# Working through a minibinder interface with a DUF2147 protein

The target is a DUF2147 domain-containing protein from *Fulvitalea axinellae*.

Target sequence: MRNFLSVFFVLFASVSFAGNPKSKGIAGQWDIKGQNYTAIYQMDAYRGKYYGRLIEYTQAGKTIKGGKEDYFISDVQKSKGGGFIGKFYTPDGKEHKFTLTWKSDTELEAKIDIGGKISVEQWTKRK

Starting design, a 64-residue minibinder: MQYSLAELILYLNIYKQDDDKTLRFPFTSEDGEEGYVIYYKKDGKSIVDVYDKDGNKTDEFELN

Predicted structure:
């Protein structure tokens, strides 16, 4: 019986993208859970910042489609704490502080500060 | 800037305050039809009434 000794090139490729800077971006669509509503936000990257628009809003079984061109979240950029800060606009044209904090690789907590009142949303990355 | 109805309802649901101020905001639908909303307090509830351009009420949202 012939013994055939070959040099086996064994490839053990376990590729982890943990800590990849691009995997920590927030561009794309997010499922939003608010206090008594849900929504879908689209986060668009532009010139090193992010801008958010409303795709749809749902409350009490009513779904309303958002406009394509109206950004209500603007100038979102990385903060020193590893989350993000930006601006949230109310219909009166005033801007308010908006923060995002990572809860996992696919989940953010949003805090919107309107005159000292904090509103909270849970964001889950859509595929 | 013109807001869609969805944006106004979302903003008002987040914005809602404990004061009694009544607010009016215009919107444009995706079909280009104009309308407006009226936000107000009634019996401790924040309410948004939706109107078409002719002043007919077309919808209502209770925000809390």
């Amino acid at each position: 019986m012939r013994n055939f000794l070959s040099v086996f090139f064994v490839l053990f490729a376990s590729v982890s993208f943990a800590g990849n800077p691009k995997s920590k971006g927030i561009a794309g669509q997010w499922d939003i859970k608010g206090q008594n509503y849900t929504a879908i936000y689209q986060m668009d990257a532009y010139r090193g910042k992010y801008y958010g628009r409303l795709i749809e809003y749902t409350q009490a079984g009513k779904t309303i489609k958002g406009g394509k061109e109206d950004y209500f979240i603007s100038d979102v950029q990385k903060s020193k704490g590893g989350g993000f800060i930006g601006k949230f606009y109310t219909p009166d044209g005033k801007e308010h502080k908006f923060t995002l904090t990572w809860k996992s690789d696919t989940e953010l907590e949003a805090k919107i500060d309107i005159g000292g009142k904090i509103s909270v949303e849970q964001w889950t990355k859509r595929k | 800037m013109q807001y869609s109805l969805a944006e106004l309802i979302l903003y008002l649901n987040i914005y809602k305050q404990d004061d009694d101020k009544t607010l009016r905001f215009p919107f444009t639908s995706e079909d280009g039809e104009e309308g407006y909303v009226i936000y107000y307090k009634k019996d401790g509830k924040s309410i948004v009434d939706v109107y078409d351009k002719d002043g007919n009420k077309t919808d209502e949202f209770e925000l809390n």

The binder lays its helix across the target's strands. Binder Leu10 sits among target Tyr37, Tyr41, Leu54, Tyr57 and Phe72, while binder Asn13 hydrogen-bonds to target Asn36, Tyr57 and Gln59. Binder Tyr3, Leu8, Tyr11 and Phe25 gather around Pro91 in a target loop, and the binder's fourth strand makes backbone hydrogen bonds to target Gln59 and Lys62.

All structures and binding outcomes here are computed predictions, not measurements. Each variant is made from and compared with the template, meaning the best design so far.

## 1. N13Q

Problem: Would the N13Q variant be expected to outcompete the template?

Solution: No, it is predicted to lose. In the binder's helix, glutamine keeps the hydrogen bond to target Asn36 but drops those to Tyr57 and Gln59. Its extra methylene probably carries the amide past these partners. Binder Leu63 also loses its backbone bond to target Asn36.

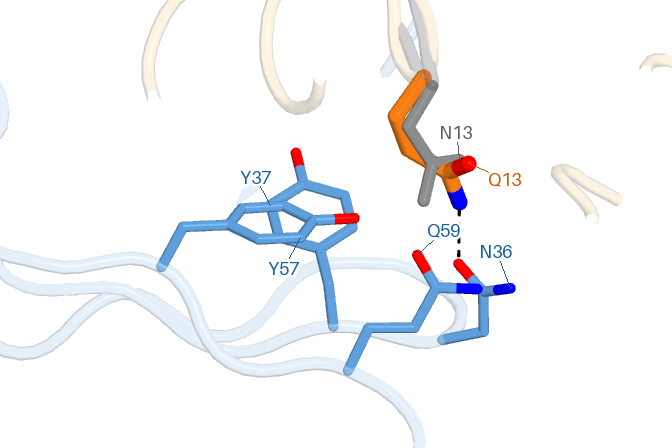
N13Q (old side chain gray, new orange) beside target Asn36, Tyr37, Tyr57 and Gln59 (blue). Each close-up shows one of several predicted models, with close polar atoms joined by dashes; some don't hold up in repeat predictions, and the text doesn't count them.

## 2. A6I/F25Y

Problem: Does A6I/F25Y leave predicted affinity intact?

Solution: No, predicted affinity drops sharply, and no reliable pose emerges. In the template, helix residue Ala6 touches target Ile64, and first-strand Phe25 touches target Pro91. A branched isoleucine or an added hydroxyl might crowd these contacts, but neither mutation is isolated.

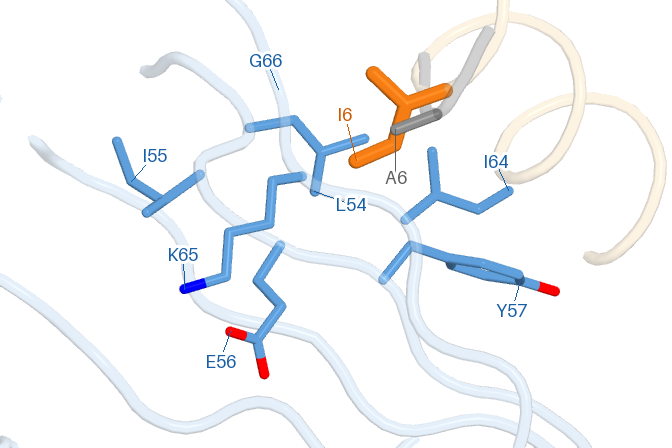
A6I near target Leu54, Tyr57 and Ile64.

## 3. Q2K

Problem: Is the Q2K version predicted to be a better binder?

Solution: No, it is modelled as poorer. This binder loop position only grazes target Asp70 with either side chain, and lysine forms no salt bridge. Contacts elsewhere are both gained and lost, leaving no clear explanation.

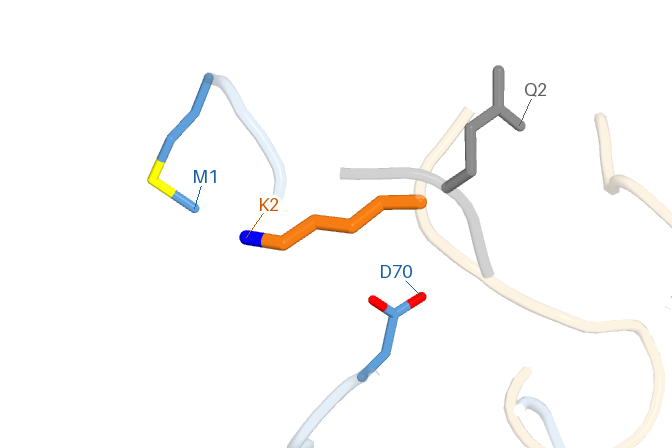
Q2K with target Met1 and Asp70.

## 4. Y3S/L8K

Problem: Would Y3S/L8K be expected to outcompete the template?

Solution: No, it is predicted to lose. Shrinking the binder's loop residue Tyr3 removes a ring from target Pro91. In the binder's helix, Lys8 still reaches that proline, but brings charge to a nonpolar contact. Either change could be costly.

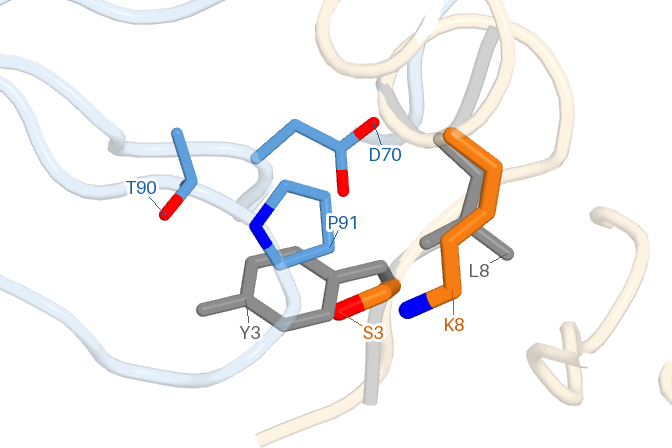
Y3S/L8K with target Asp70, Thr90 and Pro91.

## 5. L10Y/N13D/F25Y

Problem: Does L10Y/N13D/F25Y preserve computed affinity?

Solution: No, computed affinity falls steeply, and the binder cannot be placed reliably. Tyrosine may overfill the site of binder Leu10, aspartate lacks the hydrogen-bond donor of Asn13, and F25Y alters the ring against target Pro91. Their effects cannot be separated.

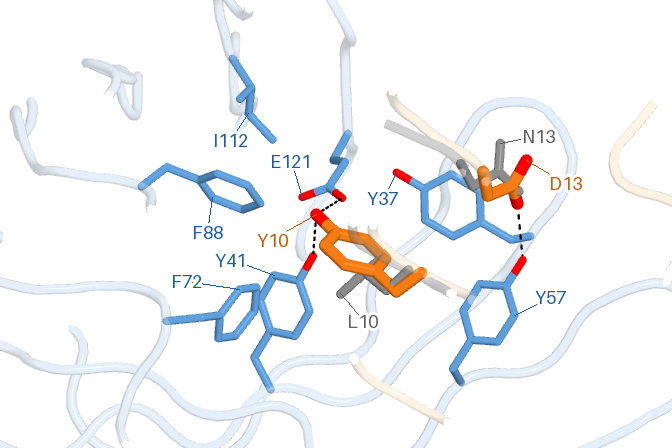
L10Y/N13D among target Tyr37, Tyr41, Tyr57 and Phe72.

## 6. L10M/I14Y/E30Y

Problem: Is L10M/I14Y/E30Y modelled as a better binder?

Solution: No, it is modelled as far poorer, with an uncertain pose. The helix mutations replace binder Leu10 in its aromatic cluster and Ile14 against target Phe88, possibly spoiling their fit. Binder Glu30, in a loop, only brushes target Lys65 and Gly66, though its replacement may also contribute.

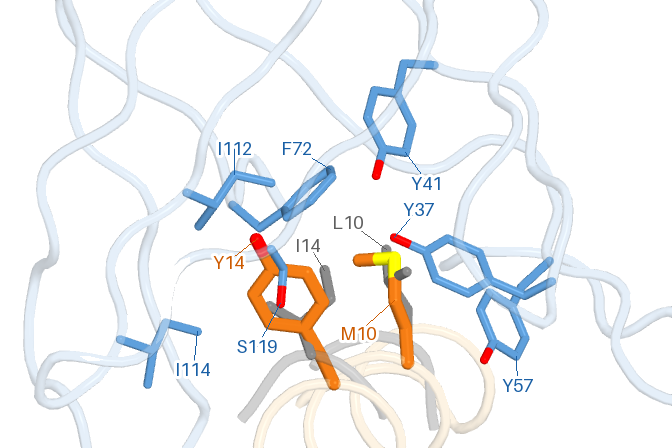
L10M/I14Y with target Tyr37, Tyr41, Phe72 and Ile114.

## 7. F61W

Problem: Would F61W be expected to outcompete the template?

Solution: Yes, it is predicted to win. On the binder's fourth strand, Phe61 lies against target Lys62 and Ile64. Tryptophan keeps both and also reaches target Tyr57 and Gln59, so its larger ring probably fills spare room. This variant becomes the template.

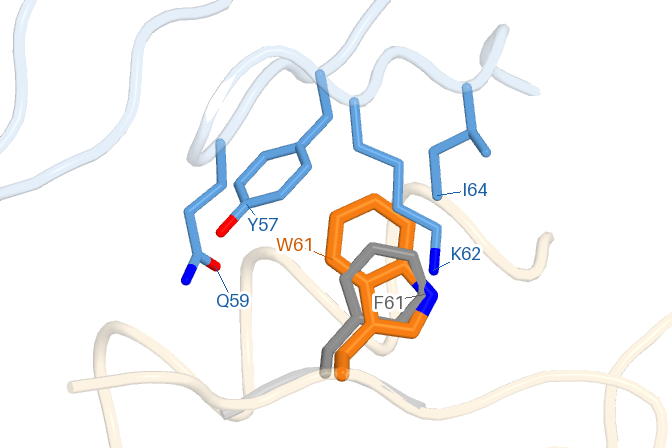
F61W beside target Tyr57, Gln59, Lys62 and Ile64.

## 8. D18L

Problem: Does D18L leave predicted affinity intact?

Solution: No, predicted affinity drops greatly. Binder Asp18, in a loop, has no lasting target contact, whereas leucine leans on target Lys117 and the pose shifts. The shift may cost more than the new contact supplies.

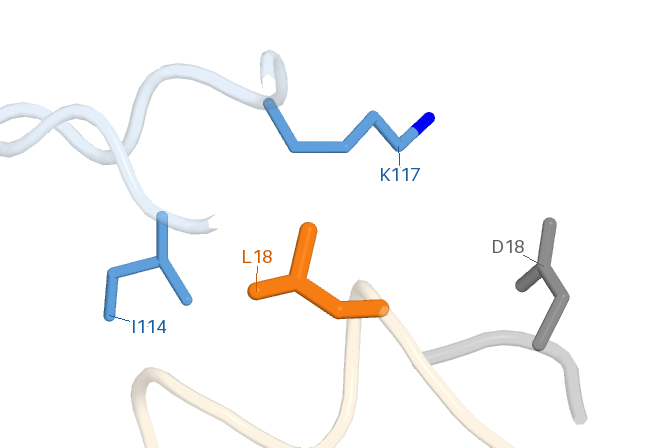
D18L near target Ile114 and Lys117, with the old binder overlaid on the new pose.

## 9. I14Y

Problem: Is the I14Y version predicted to bind better?

Solution: No, it is predicted to bind worse. Binder Ile14 touches target Tyr37 and Phe88. Tyrosine leaves target Tyr37, reaches Ile112, Ile114 and Ser119, and hydrogen-bonds to Tyr41 and Glu121. These richer contacts do not explain the loss, though accommodating a large polar ring may carry a penalty.

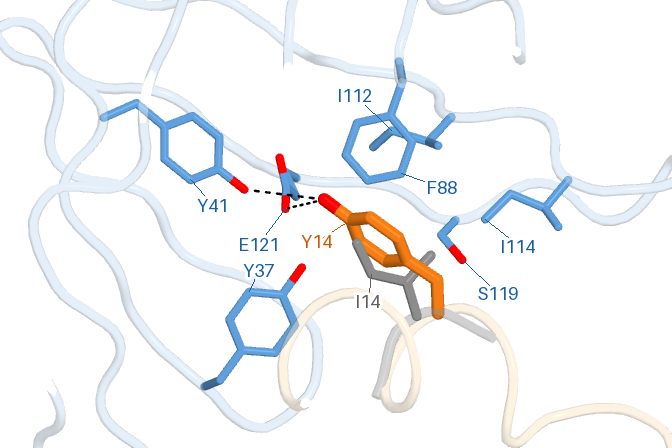
I14Y among target Tyr37, Tyr41, Phe88 and Glu121.

## 10. A6M/F25L/E62P

Problem: Would A6M/F25L/E62P be expected to beat the template?

Solution: No, it is predicted to lose. Binder Met6 spreads beyond target Ile64 to neighbours including Leu54 and Tyr57, and binder Pro62 retains the strand's backbone bond to target Gln59. However, binder Leu25 lets go of target Pro91, one possible cause among the three mutations.

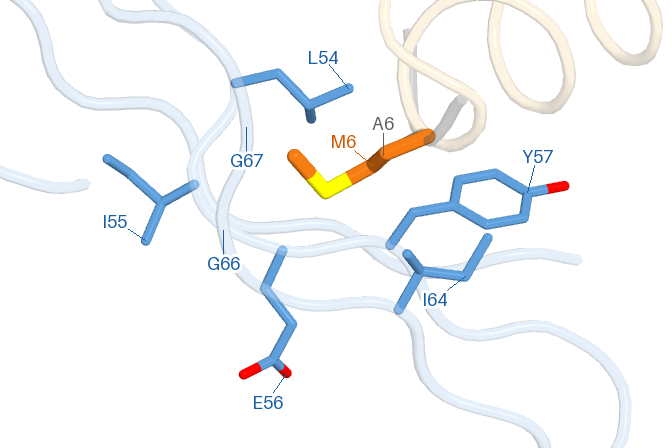
A6M with target Leu54, Tyr57, Ile64 and Gly66.

## 11. F25K

Problem: Does F25K preserve computed affinity?

Solution: No, computed affinity plunges, and no dependable pose remains. Binder Phe25 offers target Pro91 a flat aromatic face, a common partner for proline. Flexible, charged lysine probably cannot replace it, and may also unsettle the binder's fold.

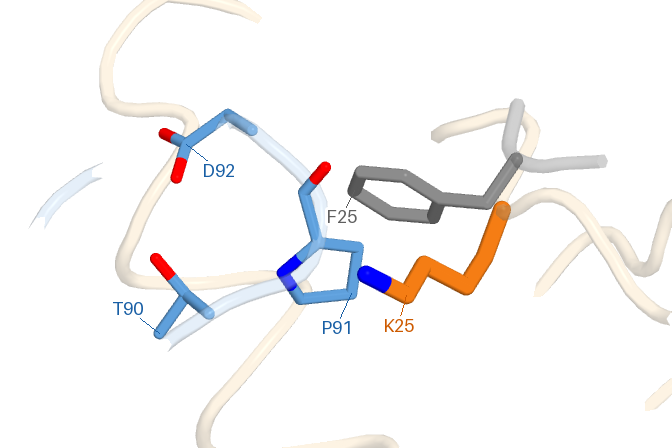
F25K overlaid on the earlier pose, near target Thr90, Pro91 and Asp92.

## 12. E7F/Q17D

Problem: Is E7F/Q17D predicted to be a better binder?

Solution: Yes, it is modelled as better. The binder's helix residue Glu7 touches target Leu54 but lies near the similarly charged Asp70. Phenylalanine removes that pairing and rests against target Phe72 and Pro91, while binder Ser4 gains a hydrogen bond to target Asp70. The loop mutation Q17D gives up contact with target Lys117. The contacts suggest a benefit at position 7, but it is not isolated. Both mutations carry forward.

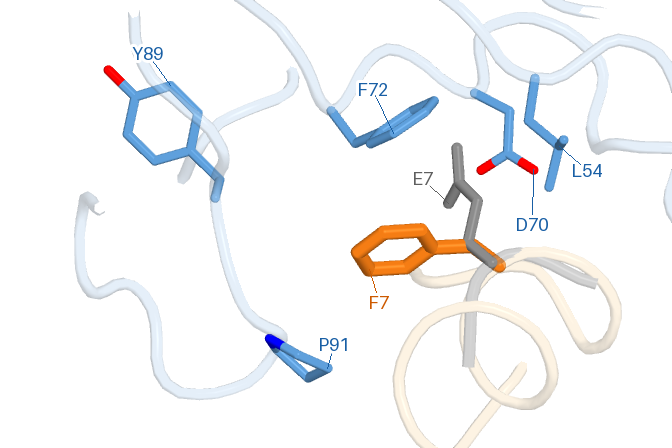
E7F with target Leu54, Asp70, Phe72 and Pro91.

## 13. Y11R/L63W

Problem: Would Y11R/L63W be expected to outcompete the template?

Solution: No, it is predicted to lose heavily. In the binder's helix, Arg11 keeps target Thr90 and Pro91 but loses Ile114. In the binder's tail, Trp63 trades a backbone bond to target Asn36 for contact with Gln59. Either loss may matter.

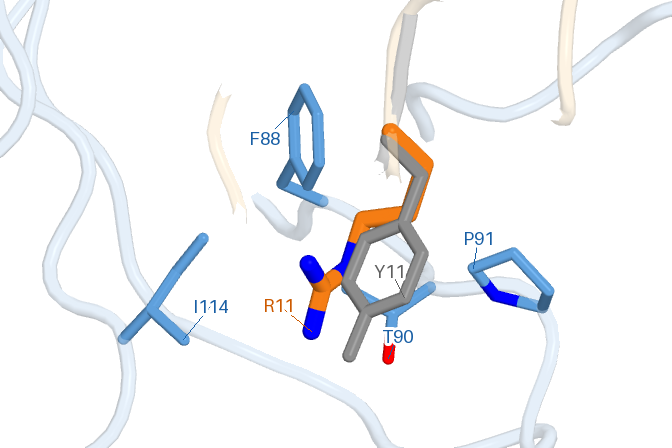
Y11R near target Phe88, Thr90, Pro91 and Ile114.

## 14. M1R/I14L/D18L

Problem: Does M1R/I14L/D18L leave predicted affinity unchanged?

Solution: No, predicted affinity increases. Binder Leu14 keeps target Phe88 and adds Tyr37 and Ile114, suggesting a good nonpolar fit. Two previously unengaged binder loop positions join in: Arg1 hydrogen-bonds to the backbone of target Tyr71, and Leu18 meets target Gly115. D18L alone fares badly on an earlier template, so the gain probably involves the other mutations or the changed context. All three carry forward.

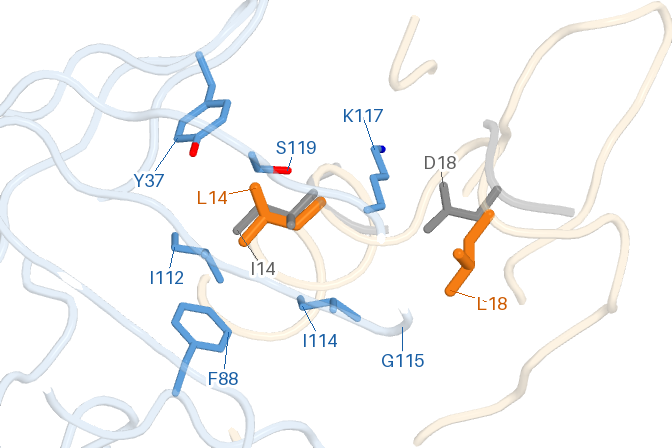
I14L/D18L with target Tyr37, Phe88, Ile114 and Gly115.

## 15. Y15E/L63Y/N64L

Problem: Is Y15E/L63Y/N64L modelled as a better binder?

Solution: No, it is modelled as much poorer. Binder positions 15, in the helix, and 64, at the terminus, hardly reach the target before or after. Binder Tyr63 swaps the backbone bond to target Asn36 for contact with Gln59, echoing L63W, which is suggestive but inconclusive.

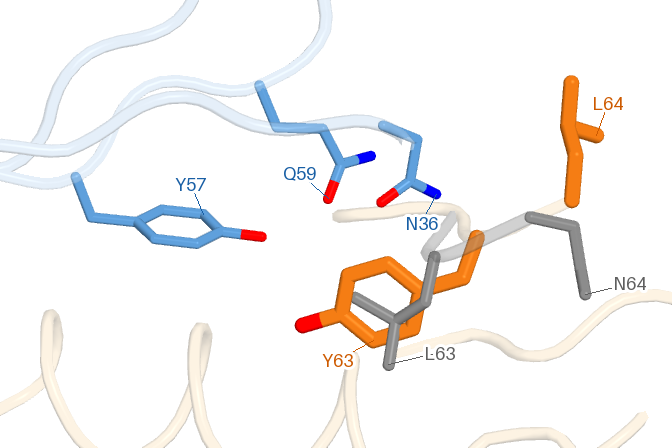
L63Y/N64L beside target Asn36, Tyr57 and Gln59.

## 16. Y11Q/N13T

Problem: Would Y11Q/N13T be expected to beat the template?

Solution: No, it is predicted to lose by a wide margin. Binder Gln11 keeps target Pro91 and gains Phe88, but loses Thr90 and Ile114. Binder Thr13 bonds to target Tyr57 and Gln59 but misses Asn36. Both the missing ring and the incomplete polar network may contribute.

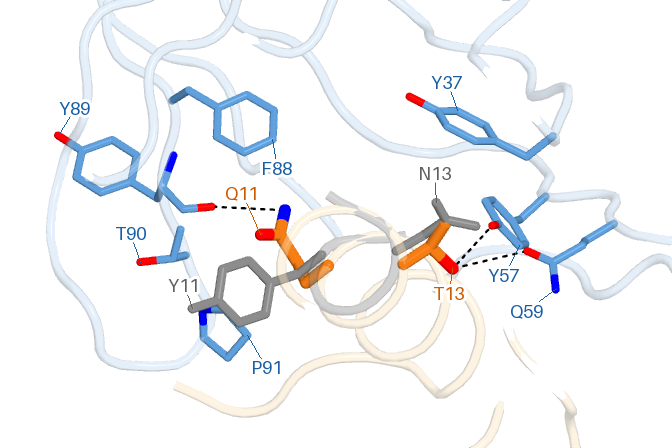
Y11Q/N13T with target Tyr57, Gln59, Phe88 and Pro91.

## 17. F7Y/L10P

Problem: Does F7Y/L10P leave computed affinity intact?

Solution: No, computed affinity drops sharply. Binder Tyr7 adds hydrogen bonds to the backbone of target Tyr89 and Thr90, but binder Pro10 retains only target Tyr57 from leucine's cluster. Proline also disrupts helices, making it the likelier, though unproven, cause.

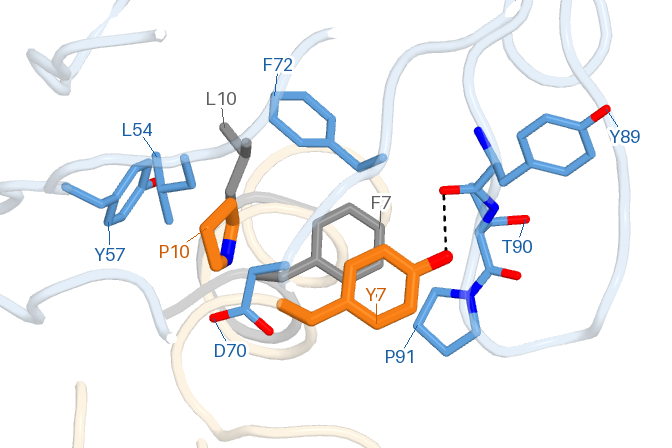
F7Y/L10P with target Tyr57, Phe72, Tyr89 and Thr90.

## 18. F7E/L14A/E60A

Problem: Is F7E/L14A/E60A predicted to bind better?

Solution: No, it is predicted to bind far worse. Binder Glu7 leaves target Phe72 and Pro91 for Leu54, and binder Ala14 falls short of target Phe88 and Ile114. On the binder's strand, Ala60 keeps the backbone bond to target Lys62. Lost nonpolar packing is a plausible explanation.

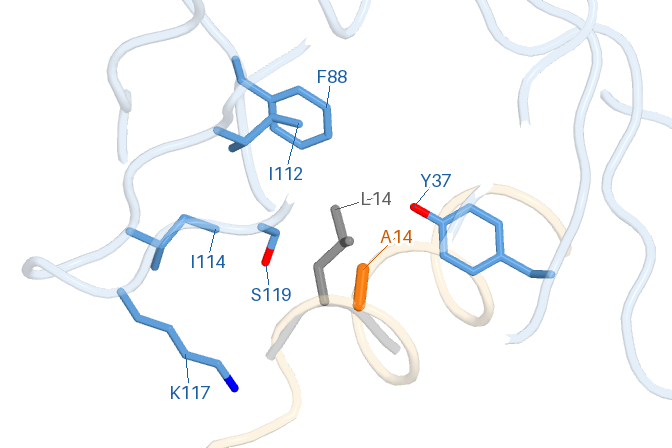
L14A near target Tyr37, Phe88 and Ile114.

## 19. K16E/L63Y

Problem: Would K16E/L63Y be expected to outcompete the template?

Solution: No, it is predicted to lose. Reversing the charge at binder loop position 16 removes a like-charge pairing with target Lys117 but sacrifices a hydrogen bond to Gln35. Binder Tyr63 again touches target Gln59 and loses the Asn36 backbone bond. These losses may outweigh the electrostatic relief.

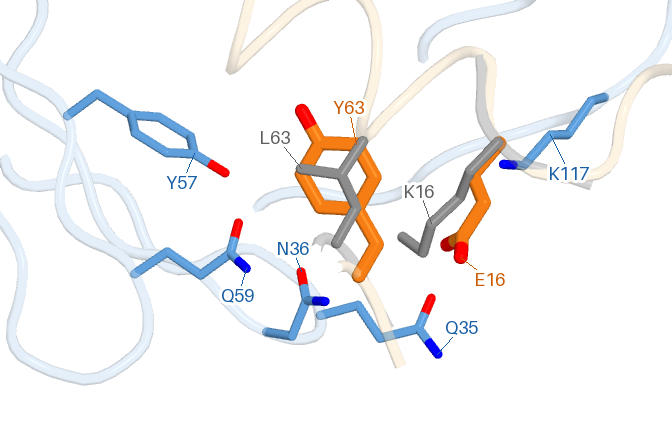
K16E/L63Y with target Gln35, Asn36, Gln59 and Lys117.

## What this target wants

The best design is variant 14, which carries M1R/E7F/I14L/Q17D/D18L/F61W. It is predicted to bind far better than the starting design, with a confidently modelled interface.

Final sequence: RQYSLAFLILYLNLYKDLDDKTLRFPFTSEDGEEGYVIYYKKDGKSIVDVYDKDGNKTDEWELN

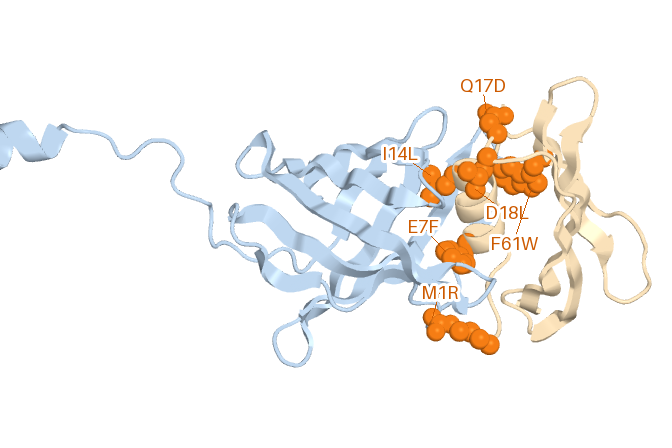
The final complex, with the target pale blue, the binder pale orange and side chains that differ from the start as orange spheres.

The predictions favor a helix with a closely fitted nonpolar face: Leu10 in the target's aromatic cluster, Leu14 against target Tyr37, Phe88 and Ile114, and Phe7 against target Phe72 and Pro91. Binder Tyr3, Leu8, Tyr11 and Phe25 complete a largely aromatic surround for that proline. At binder position 13, they favor asparagine's short amide, which links target Asn36, Tyr57 and Gln59.

Along the binder's last strand and tail, they favor tryptophan's broad ring at 61 and backbone bonds to target Lys62, Gln59 and Asn36. That last bond is absent from every variant with an aromatic residue replacing binder Leu63.

On the binder, the predictions argue directly against glutamine at 13, tyrosine at 14, lysine at 25 and D18L alone. More tentatively, since the evidence comes from combined mutations, they disfavor replacing Leu10 or Tyr11 and placing an acid at 7, near target Asp70. Extra contacts alone do not ensure better predicted binding.